Tuning an antibody Fv against a Bacillota S4 domain protein

The target is an RNA-binding S4 domain-containing protein from Bacillota, or possibly one domain of it: MTIEIKTEFIKLDSLLKLSGITLSGGEAKEAIQAGEVKVDKEVCTMRGRKIRPGMTVEAGGEIITVVYRGIKP

The starting binder is an antibody Fv with heavy and light variable domains: VH: EVQLVQSGAEVKKPGSSVKVSCKASGGTFSDDIISWVRQAPGQGLEWMGGIVPLYESTNYAQKFQGRVTITADESTSTAYMELSSLRSEDTAVYYCARADFEGGDNYLDSWGQGTLVTVSS VL: NFMLTQPHSVSESPGKTVTISCTRSSGSIERYYVYWYQQRPGSAPTTVIYRNNKRPSGVPDRFSGSIDSSSNSASLTISGLKTEDEADYYCQSRGKNVTSLVFGGGTKLTVL

Co-folded model of the target and the binder:
């Protein structure tokens, strides 16, 4: 799935909430700290990891790609 | 706790655009999910799209894709919905509603008072 | 995407119990929470049930919610009906993206 942001980055825990892989910040924190999440194919245990456009996140059997763009007019 | 106050009613001609504002108070605006829901006279609730202001991340219902633009201004704690190429069937009450993004809860726990947009020739 | 189907109208006498159904067309009803809103004429909707079966502060305990996996549906039950319960009721659930919401078509409750 693709998530669009207009900021320089999105925090890893926020990305999991936004994408619907987790339903809460607590679920996101638990999954990340348990080593269940990969950033650019490497396990990441830092919930505050900055995810920038072009990076990929793997969690819950899903692949998330972050892109930089505002909404089209 | 969170209060949402919308801009006033508008009368528009077909083919024009309308921009409705939704000012939030009593909470942390950037931690919200702001959704836009409309209701035509005598009809049900219809989701149009939403935004997470913290990241300016938007999603739109397919029906409105290309006609709706949702934005947010953190400095004024205000979200906006602009609907272009208006038609008579766009006559409706437009609501903004809020959920807590940081809590991960998706229920719309606060609703604006609604903004009547009338599209007539 | 998916649809949430509700009966168009229901009616019942004061003091009785009514149940309003909300059937999900695809995907499991258990995957994402169901929410219920009450709307009186001329007013914005208000929440009466969140997260399937929880009541916000100020909502009477005669309002209850439930999920039935076998029929892939949610239900709003109002016991001890009062004339003030006469309103439109909407169920709501979500798709995968946290901003993506789907409402049921709405049910007009008449208390006679």
């Amino acid at each position: 799935m693709t998530i669009e942001i207009k900021t320089e980055f999105i925090k890893l825990d926020s990305l999991l909430k936004l994408s619907g892989i987790t339903l809460s910040g607590g679920e996101a924190k638990e999954a990340i700290q348990a080593g269940e999440v990969k950033v650019d194919k490497e396990v990441c245990t830092m919930r505050g990891r900055k995810i920038r456009p072009g990076m990929t996140v793997e969690a819950g059997g899903e692949i998330i790609t972050v892109v930089y763009r505002g909404i089209k007019p | 706790e969170v209060q949402l106050v919308q801009s006033g009613a508008e009368v528009k001609k077909p083919g024009s655009s309308v921009k409705v504002s939704c000012k939030a108070s009593g909470g942390t605006f950037s931690d919200d999910i702001i959704s836009w829901v409309r209701q035509a006279p005598g009809q049900g609730l219809e989701w149009m799209g939403g935004i997470v202001p913290l990241y300016e991340s938007t999603n739109y219902a397919q029906k409105f894709q290309g006609r709706v633009t949702i934005t947010a201004d953190e400095s004024t704690s205000t979200a906006y919905m602009e609907l272009s190429s208006l038609r008579s069937e766009d006559t409706a009450v437009y609501y903004c509603a809020r959920a807590d993004f940081e809590g991960g809860d998706n229920y719309l726990d606060s609703w604006g008072q609604g903004t009547l947009v009338t599209v007539s020739s | 995407n998916f649809m949430l189907t509700q009966p168009h109208s229901v009616s019942e006498s004061p003091g009785k119990t009514v149940t309003i159904s909300c059937t999900r067309s695809s995907g499991s009803i258990e995957r994402y929470y169901v929410y219920w809103y009450q709307q009186r004429p001329g007013s914005a909707p208000t929440t009466v049930i969140y997260r399937n079966n929880k009541r916000p502060s100020g909502v009477p305990d005669r309002f209850s919610g439930s999920i039935d996996s076998s029929s892939n549906s949610a239900s709003l039950t109002i016991s001890g009906l009062k004339t003030e319960d006469e309103a439109d009721y909407y169920c709501q659930s979500r798709g995968k993206n946290v901003t993506s919401l789907v409402f049921g078509g709405g049910t007009k409750l008449t208390v006679l």

Binder residues carry the prefix H: or L:, and target residues have none. Numbering runs sequentially along each chain and follows no antibody scheme. All structures and binding effects here are predicted by computation, and none has been measured in a laboratory.

The site combines the target's opening strand (Met1 to Ile5), the following loop, a helix bearing Ser14, Lys17 and Leu18, and a further loop containing Leu23. Glu62 and Arg69 also belong to it.

In the starting design, CDR-H2 meets the strand and first loop. H:Tyr55 lies against Phe9, Ile10 and Ser14, H:Glu56 rests on Lys6, and H:Ser57 hydrogen-bonds to the Glu4 backbone. CDR-H3 meets the helix through H:Phe101 and H:Glu102, each bonding to Lys17 through its backbone, with the glutamate adding a salt bridge. In the light chain, L:Tyr32 covers Leu23, L:Lys96 reaches Met1 and Glu62, and L:Val98 holds Leu18.

The mutant H:Tyr55Asn is predicted to bind more weakly than the starting design. The tyrosine fits against Phe9, Ile10 and Ser14, hydrogen-bonds to Ser14, and pairs its backbone with that of Lys6. With asparagine, the complex cannot be modelled reliably, so its new contacts are unknown. Asparagine can form hydrogen bonds, but it probably lacks the reach and broad nonpolar face that this patch favors.

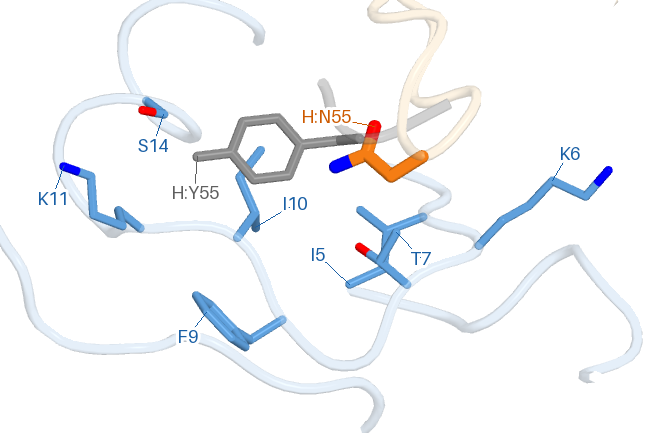
H:Tyr55Asn is shown with the old side chain in gray, the new one in orange, and target residues including Phe9, Ile10 and Ser14 in blue. Throughout, dashed lines are the polar contacts of just the one model drawn; the text goes by what most predictions agree on, which may be fewer bonds.

Predicted binding is also weaker for H:Tyr55Gln + H:Gly104Met + L:Asn97Ala. Beforehand, H:Gly104 only grazes Lys17, Leu23 and Ser24, and L:Asn97 has similarly faint contact with Ile3, Leu18 and Ser19. The mutant has no dependable placement on the target. Losing the aromatic ring is a plausible cause, but the other substitutions could contribute.

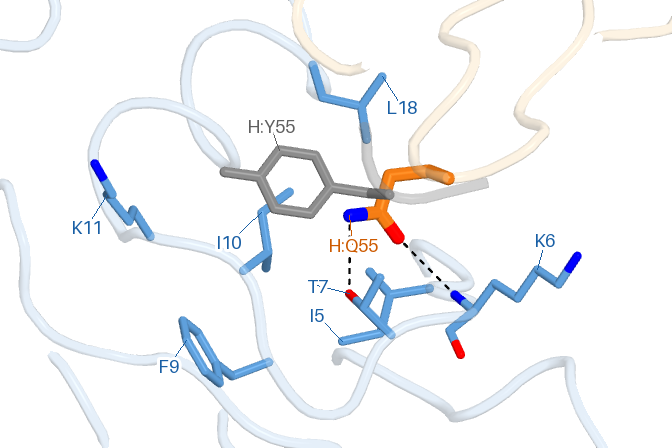
H:Tyr55Gln appears beside target residues including Lys6, Phe9 and Ile10.

H:Tyr55Ala + H:Phe101Asn + L:Tyr33Met is expected to be a weaker binder than the start. L:Tyr33 has no lasting target contact, whereas H:Phe101 lies across Ser14, Lys17 and Leu18. The mutant therefore strips aromatic rings from both the loop patch and the helix, which may explain why no clear binding arrangement emerges. The separate costs cannot be distinguished.

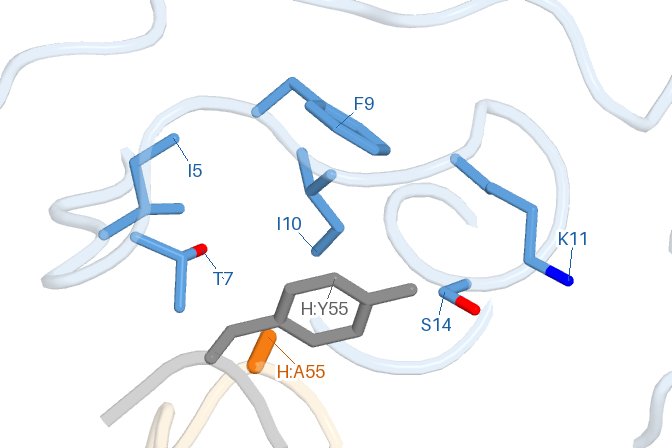
H:Tyr55Ala is drawn near the target's Phe9, Ile10 and Ser14.

Within CDR-H3, H:Phe101Asn + H:Gly103Ser + H:Asp105Glu is predicted to weaken binding, leaving the start as the best design so far. H:Gly103 originally skims Leu23, Ser24 and Gly25, and H:Asp105 just reaches Leu23. The mutant's position is uncertain. A small polar amide seems a poor replacement for a phenyl ring against Leu18, although replacing glycine could also restrict the loop's shape.

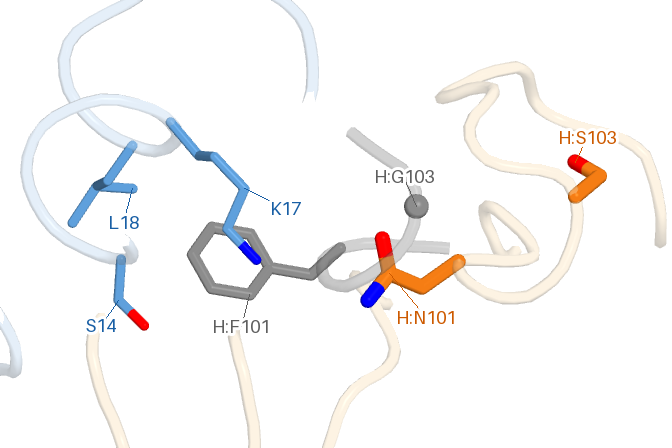
H:Phe101Asn + H:Gly103Ser is overlaid on the earlier design's pose beside the target's Ser14, Lys17 and Leu18.

The mutant L:Asn97Lys is predicted to bind more tightly. Where this CDR-L3 asparagine only brushes Ile3, Leu18 and Ser19, lysine lies along Met1 and Ile3 and hydrogen-bonds to the Thr2 backbone. Elsewhere, H:Val52 gains contact with Leu18. Lysine's long hydrocarbon stem and polar tip appear to suit a strand offering both nonpolar side chains and exposed backbone. The substitution is carried forward.

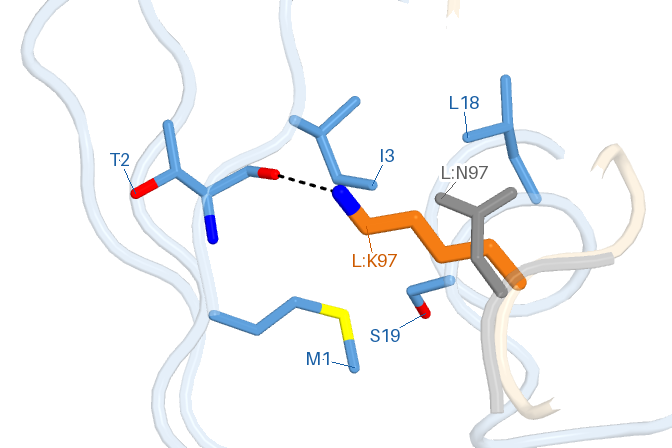
L:Asn97Lys is shown with the target's Met1, Thr2, Ile3, Leu18 and Ser19.

On that new background, H:Ser57Val is predicted to weaken binding. Serine hydrogen-bonds to the backbone of Glu4, while the valine mutant yields no trustworthy model of the complex. Valine has no hydroxyl and adds a branch close to the main chain, so either lost bonding or crowding could be responsible.

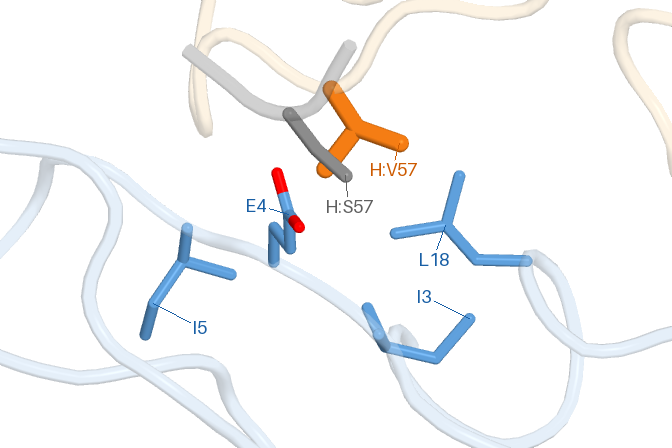
H:Ser57Val sits near the target's Ile3, Glu4, Ile5 and Leu18.

L:Lys96Ala is expected to be a much weaker binder than the best design so far. This lysine rests against Met1 and Gly20 and forms a salt bridge with Glu62. Alanine offers neither the length nor the charge, and the mutant cannot be placed with confidence. The charge pair probably matters, though this substitution does not separate it from the packing.

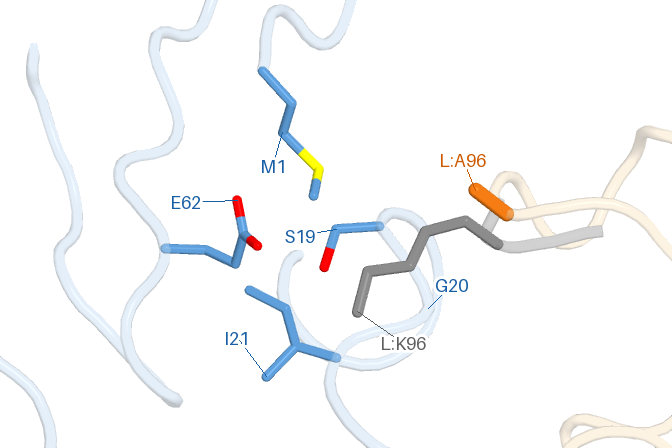
L:Lys96Ala is drawn with target residues including Met1, Gly20 and Glu62.

With H:Ser57Met, predicted binding is weaker. Methionine reaches Leu18 but gives up the hydrogen bond to Glu4. Other contacts disappear too: H:Val52 leaves Leu18, H:Tyr55 loses its backbone bond to Lys6, and L:Lys96 leaves Met1. The longer side chain seems to gain its nonpolar contact by disturbing the wider fit, which shows why a new contact must be judged alongside the rest of the interface.

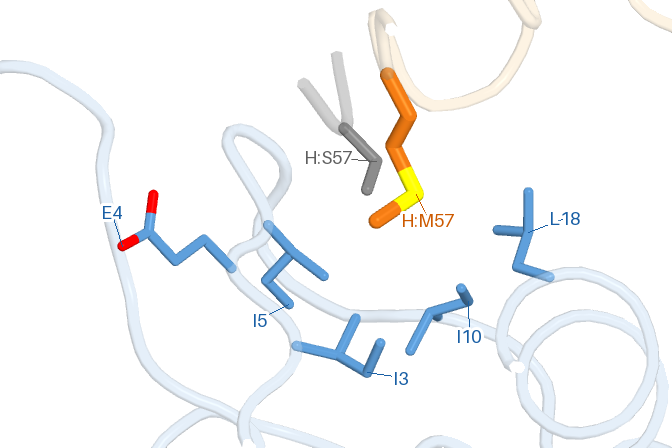
H:Ser57Met appears among target residues including Glu4, Ile10 and Leu18.

The mutant H:Ser57Thr is predicted to bind far more weakly. Threonine retains a hydroxyl that could in principle bond to the Glu4 backbone as serine does, yet no reliable complex results. A hydroxyl alone is apparently insufficient. Since valine, methionine and threonine are all larger than serine, limited room beside the strand is the simplest shared explanation, although it does not explain why threonine fares so poorly.

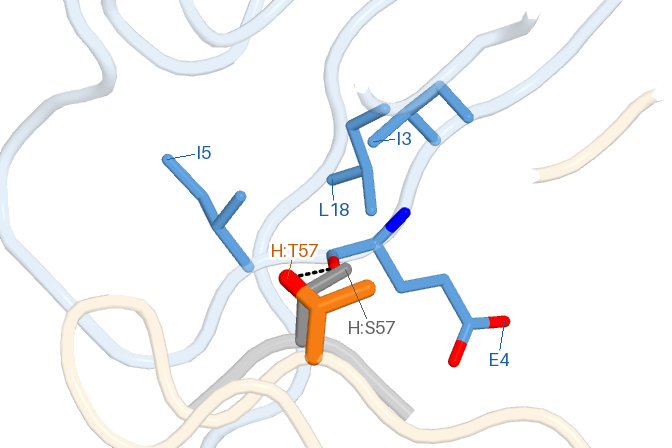
H:Ser57Thr is shown beside the target's Ile3, Glu4, Ile5 and Leu18.

H:Pro53Ile + H:Glu102Asp + H:Gly103Thr is expected to be a much stronger binder. In the design it replaces, H:Glu102 retains only its salt bridge to Lys17, whereas aspartate makes both that bridge and a backbone hydrogen bond to the same lysine. Position H:53 has no persistent target contact before or after, and H:103 stays in marginal contact with Leu23.

The shorter acid may draw CDR-H3 closer to the helix, and replacing proline and glycine may change the shapes the loops prefer. Still, the contact changes are modest for so large a gain, and no single substitution can take the credit. All three join L:Asn97Lys in the best design so far.

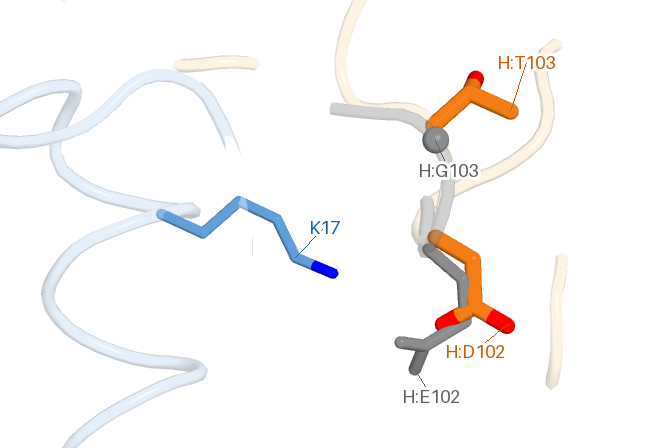
H:Glu102Asp + H:Gly103Thr is drawn with the target's Lys17.

Against this design, H:Thr58Ile is predicted to weaken binding. Threonine sits at the rim of the site, lightly touching Glu4 and Arg69, and isoleucine keeps only the faint contact with Arg69. A polar side chain may be more comfortable beside these charged residues, but such slight contacts offer little explanation.

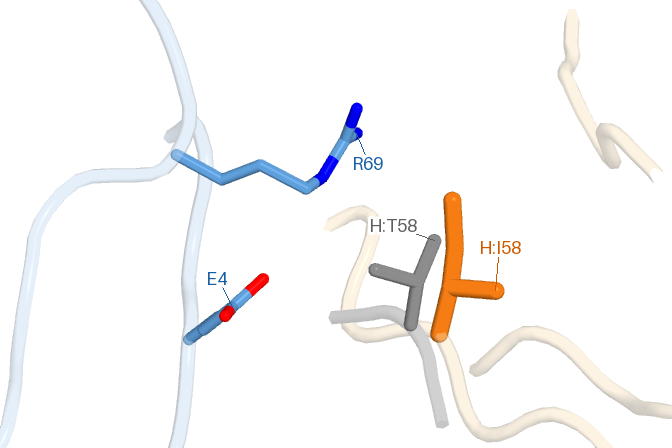
H:Thr58Ile appears with the target's Glu4 and Arg69.

Predicted binding is far weaker with H:Phe101Glu. Phenylalanine covers Ser14, Lys17 and Leu18 while its backbone bonds to Lys17, and the glutamate mutant has no well-defined placement. An acid might look attractive near Lys17, but H:Asp102 already pairs with that charge. This position more likely needs a nonpolar surface over the helix, which also fits the results for both mutants containing H:Phe101Asn.

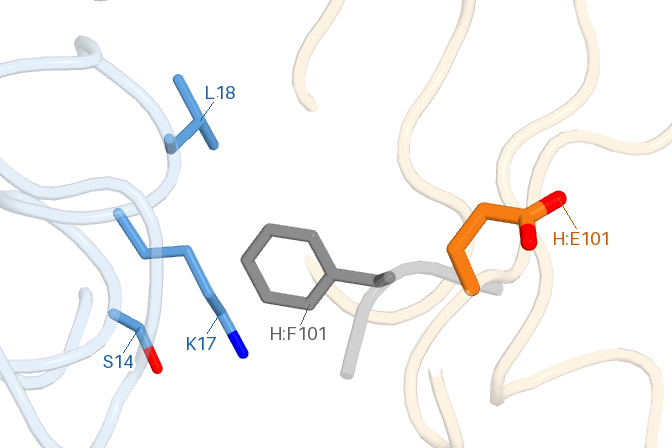
H:Phe101Glu is overlaid on the earlier design's pose with the target's Ser14, Lys17 and Leu18.

H:Asp32Ser leaves predicted binding essentially unchanged. Neither side chain at this CDR-H1 position keeps contact with the target, so removing the charge appears to matter little to the interface. The substitution is not kept.

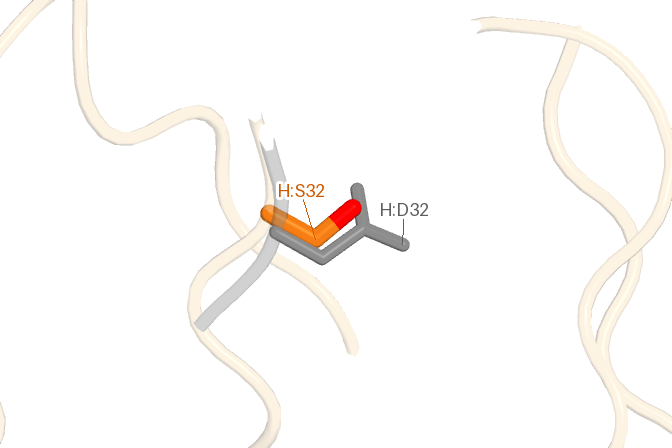
H:Asp32Ser is shown with no target residue close enough to draw.

The mutant L:Tyr32Gly is predicted to bind much more weakly. The CDR-L1 tyrosine leans on Leu23, and glycine leaves that contact empty. The interface also shifts: H:Tyr55 picks up Thr7, and L:Arg94 meets Gly20 and bonds to its backbone, while H:Asp102 loses its salt bridge to Lys17 and L:Lys96 loses contact with Gly20. The new contacts do not appear to compensate, suggesting that the ring both covers Leu23 and helps seat the antibody.

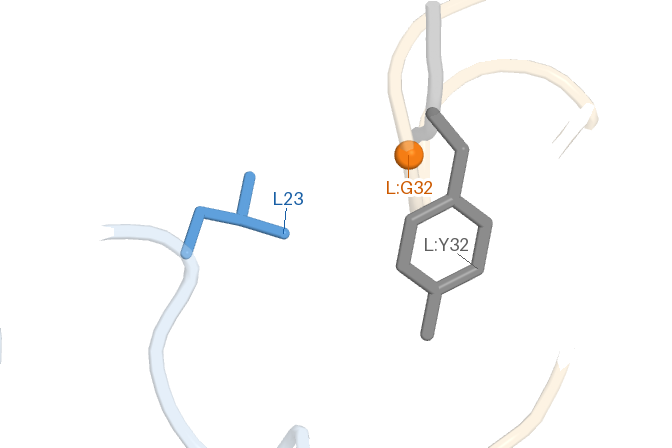
L:Tyr32Gly is drawn next to the target's Leu23.

H:Tyr55Ile is expected to be a far weaker binder. Tyrosine's contacts with Lys6, Phe9, Ile10 and Ser14 give way to a complex too uncertain to interpret. Isoleucine is hydrophobic, but it has neither a flat ring nor a hydroxyl. Taken with the asparagine result, this suggests that the patch favors tyrosine's combination of shape, reach and hydrogen bonding.

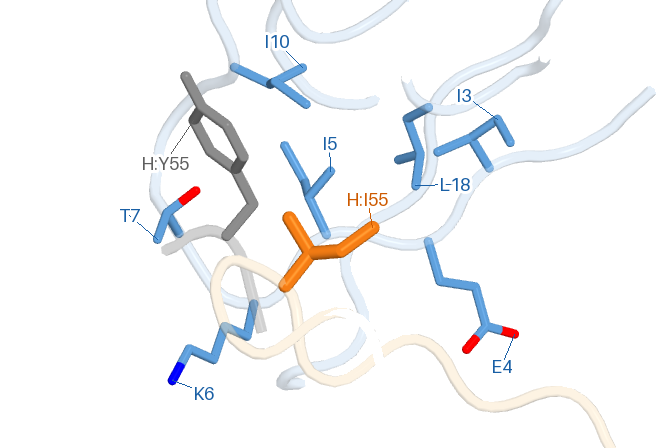
H:Tyr55Ile appears with target residues including Ile5, Lys6 and Ile10.

H:Asn106Ser is predicted to strengthen binding, and it is carried forward. Neither residue at this CDR-H3 position makes sustained contact with the target, so the contacts do not explain the gain. An indirect effect on the loop's shape is possible, but remains a guess.

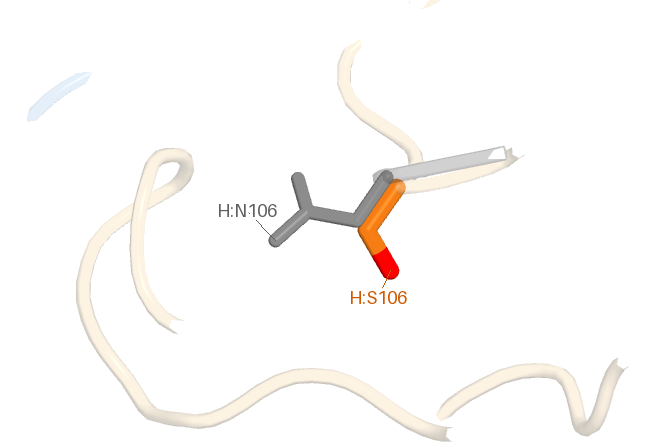
H:Asn106Ser is shown without target residues, as none is close enough to draw.

H:Tyr55Leu + H:Ser57Ile + L:Val98Leu is predicted to bind far more weakly than the best design so far. It alters the tyrosine against Phe9, Ile10 and Ser14, the serine bonded to Glu4, and a valine that both nestles against Leu18 and shares a backbone hydrogen bond with it. No convincing arrangement is found for the mutant. Earlier results make both heavy-chain substitutions likely liabilities, while the effect of L:Val98Leu alone is unknown.

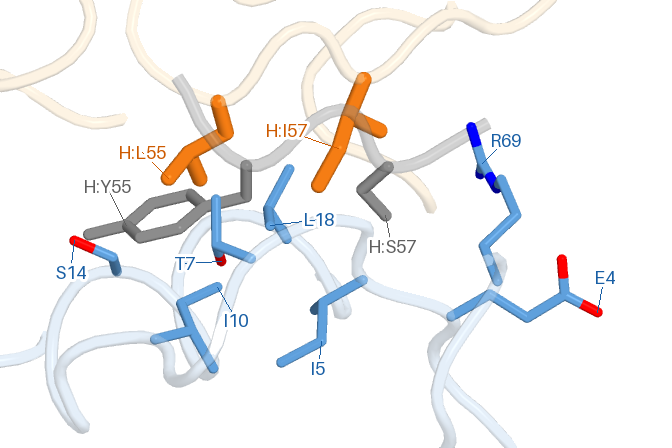
H:Tyr55Leu + H:Ser57Ile is drawn with target residues including Glu4, Ile10, Ser14 and Leu18.

The best design overall carries H:Pro53Ile + H:Glu102Asp + H:Gly103Thr + H:Asn106Ser + L:Asn97Lys. It is predicted to bind much more tightly than the start, and its interface is modelled with confidence.

Its sequence is: VH: EVQLVQSGAEVKKPGSSVKVSCKASGGTFSDDIISWVRQAPGQGLEWMGGIVILYESTNYAQKFQGRVTITADESTSTAYMELSSLRSEDTAVYYCARADFDTGDSYLDSWGQGTLVTVSS VL: NFMLTQPHSVSESPGKTVTISCTRSSGSIERYYVYWYQQRPGSAPTTVIYRNNKRPSGVPDRFSGSIDSSSNSASLTISGLKTEDEADYYCQSRGKKVTSLVFGGGTKLTVL

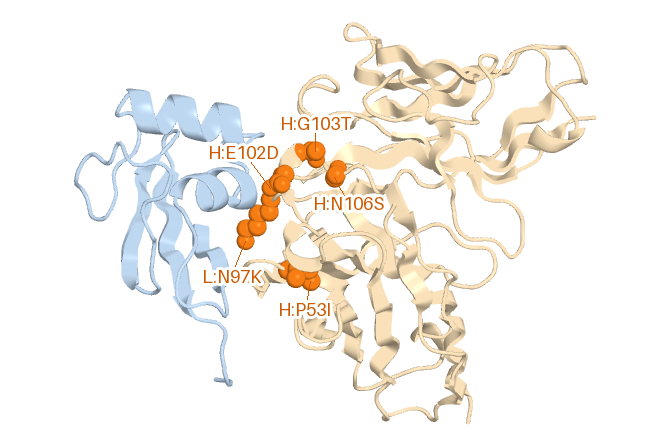
The whole final complex shows the target in pale blue, the binder in pale orange, and side chains that differ from the start as orange spheres.

For this target, the predictions favor aromatic side chains over the nonpolar patches: H:Tyr55 at Phe9 and Ile10, with a hydrogen bond to Ser14; H:Phe101 across the helix; and L:Tyr32 on Leu23. Along the opening strand, they favor a small serine at H:57 to bond with the Glu4 backbone, and long lysines in CDR-L3. L:Lys96 meets Met1 and pairs with Glu62, while L:Lys97 lies against Met1, Ile3 and Ser19 and bonds to the Thr2 backbone. H:Val52 and L:Val98 against Leu18, and H:Glu56 against Lys6, complete the interface, though their individual preferences are untested.

The predictions also favor H:Ile53, H:Asp102 and H:Thr103 as a group, and H:Ser106 individually, so loop positions without direct contacts deserve attention. In the final model H:Asp102 keeps its backbone bond to Lys17 but no longer shows the salt bridge, so that charge pair may be dispensable. The changes to avoid, on these predictions, are replacing the contacting aromatic rings, enlarging H:Ser57 even by a methyl group, trimming L:Lys96 to alanine, and putting isoleucine at the charged rim beside H:58.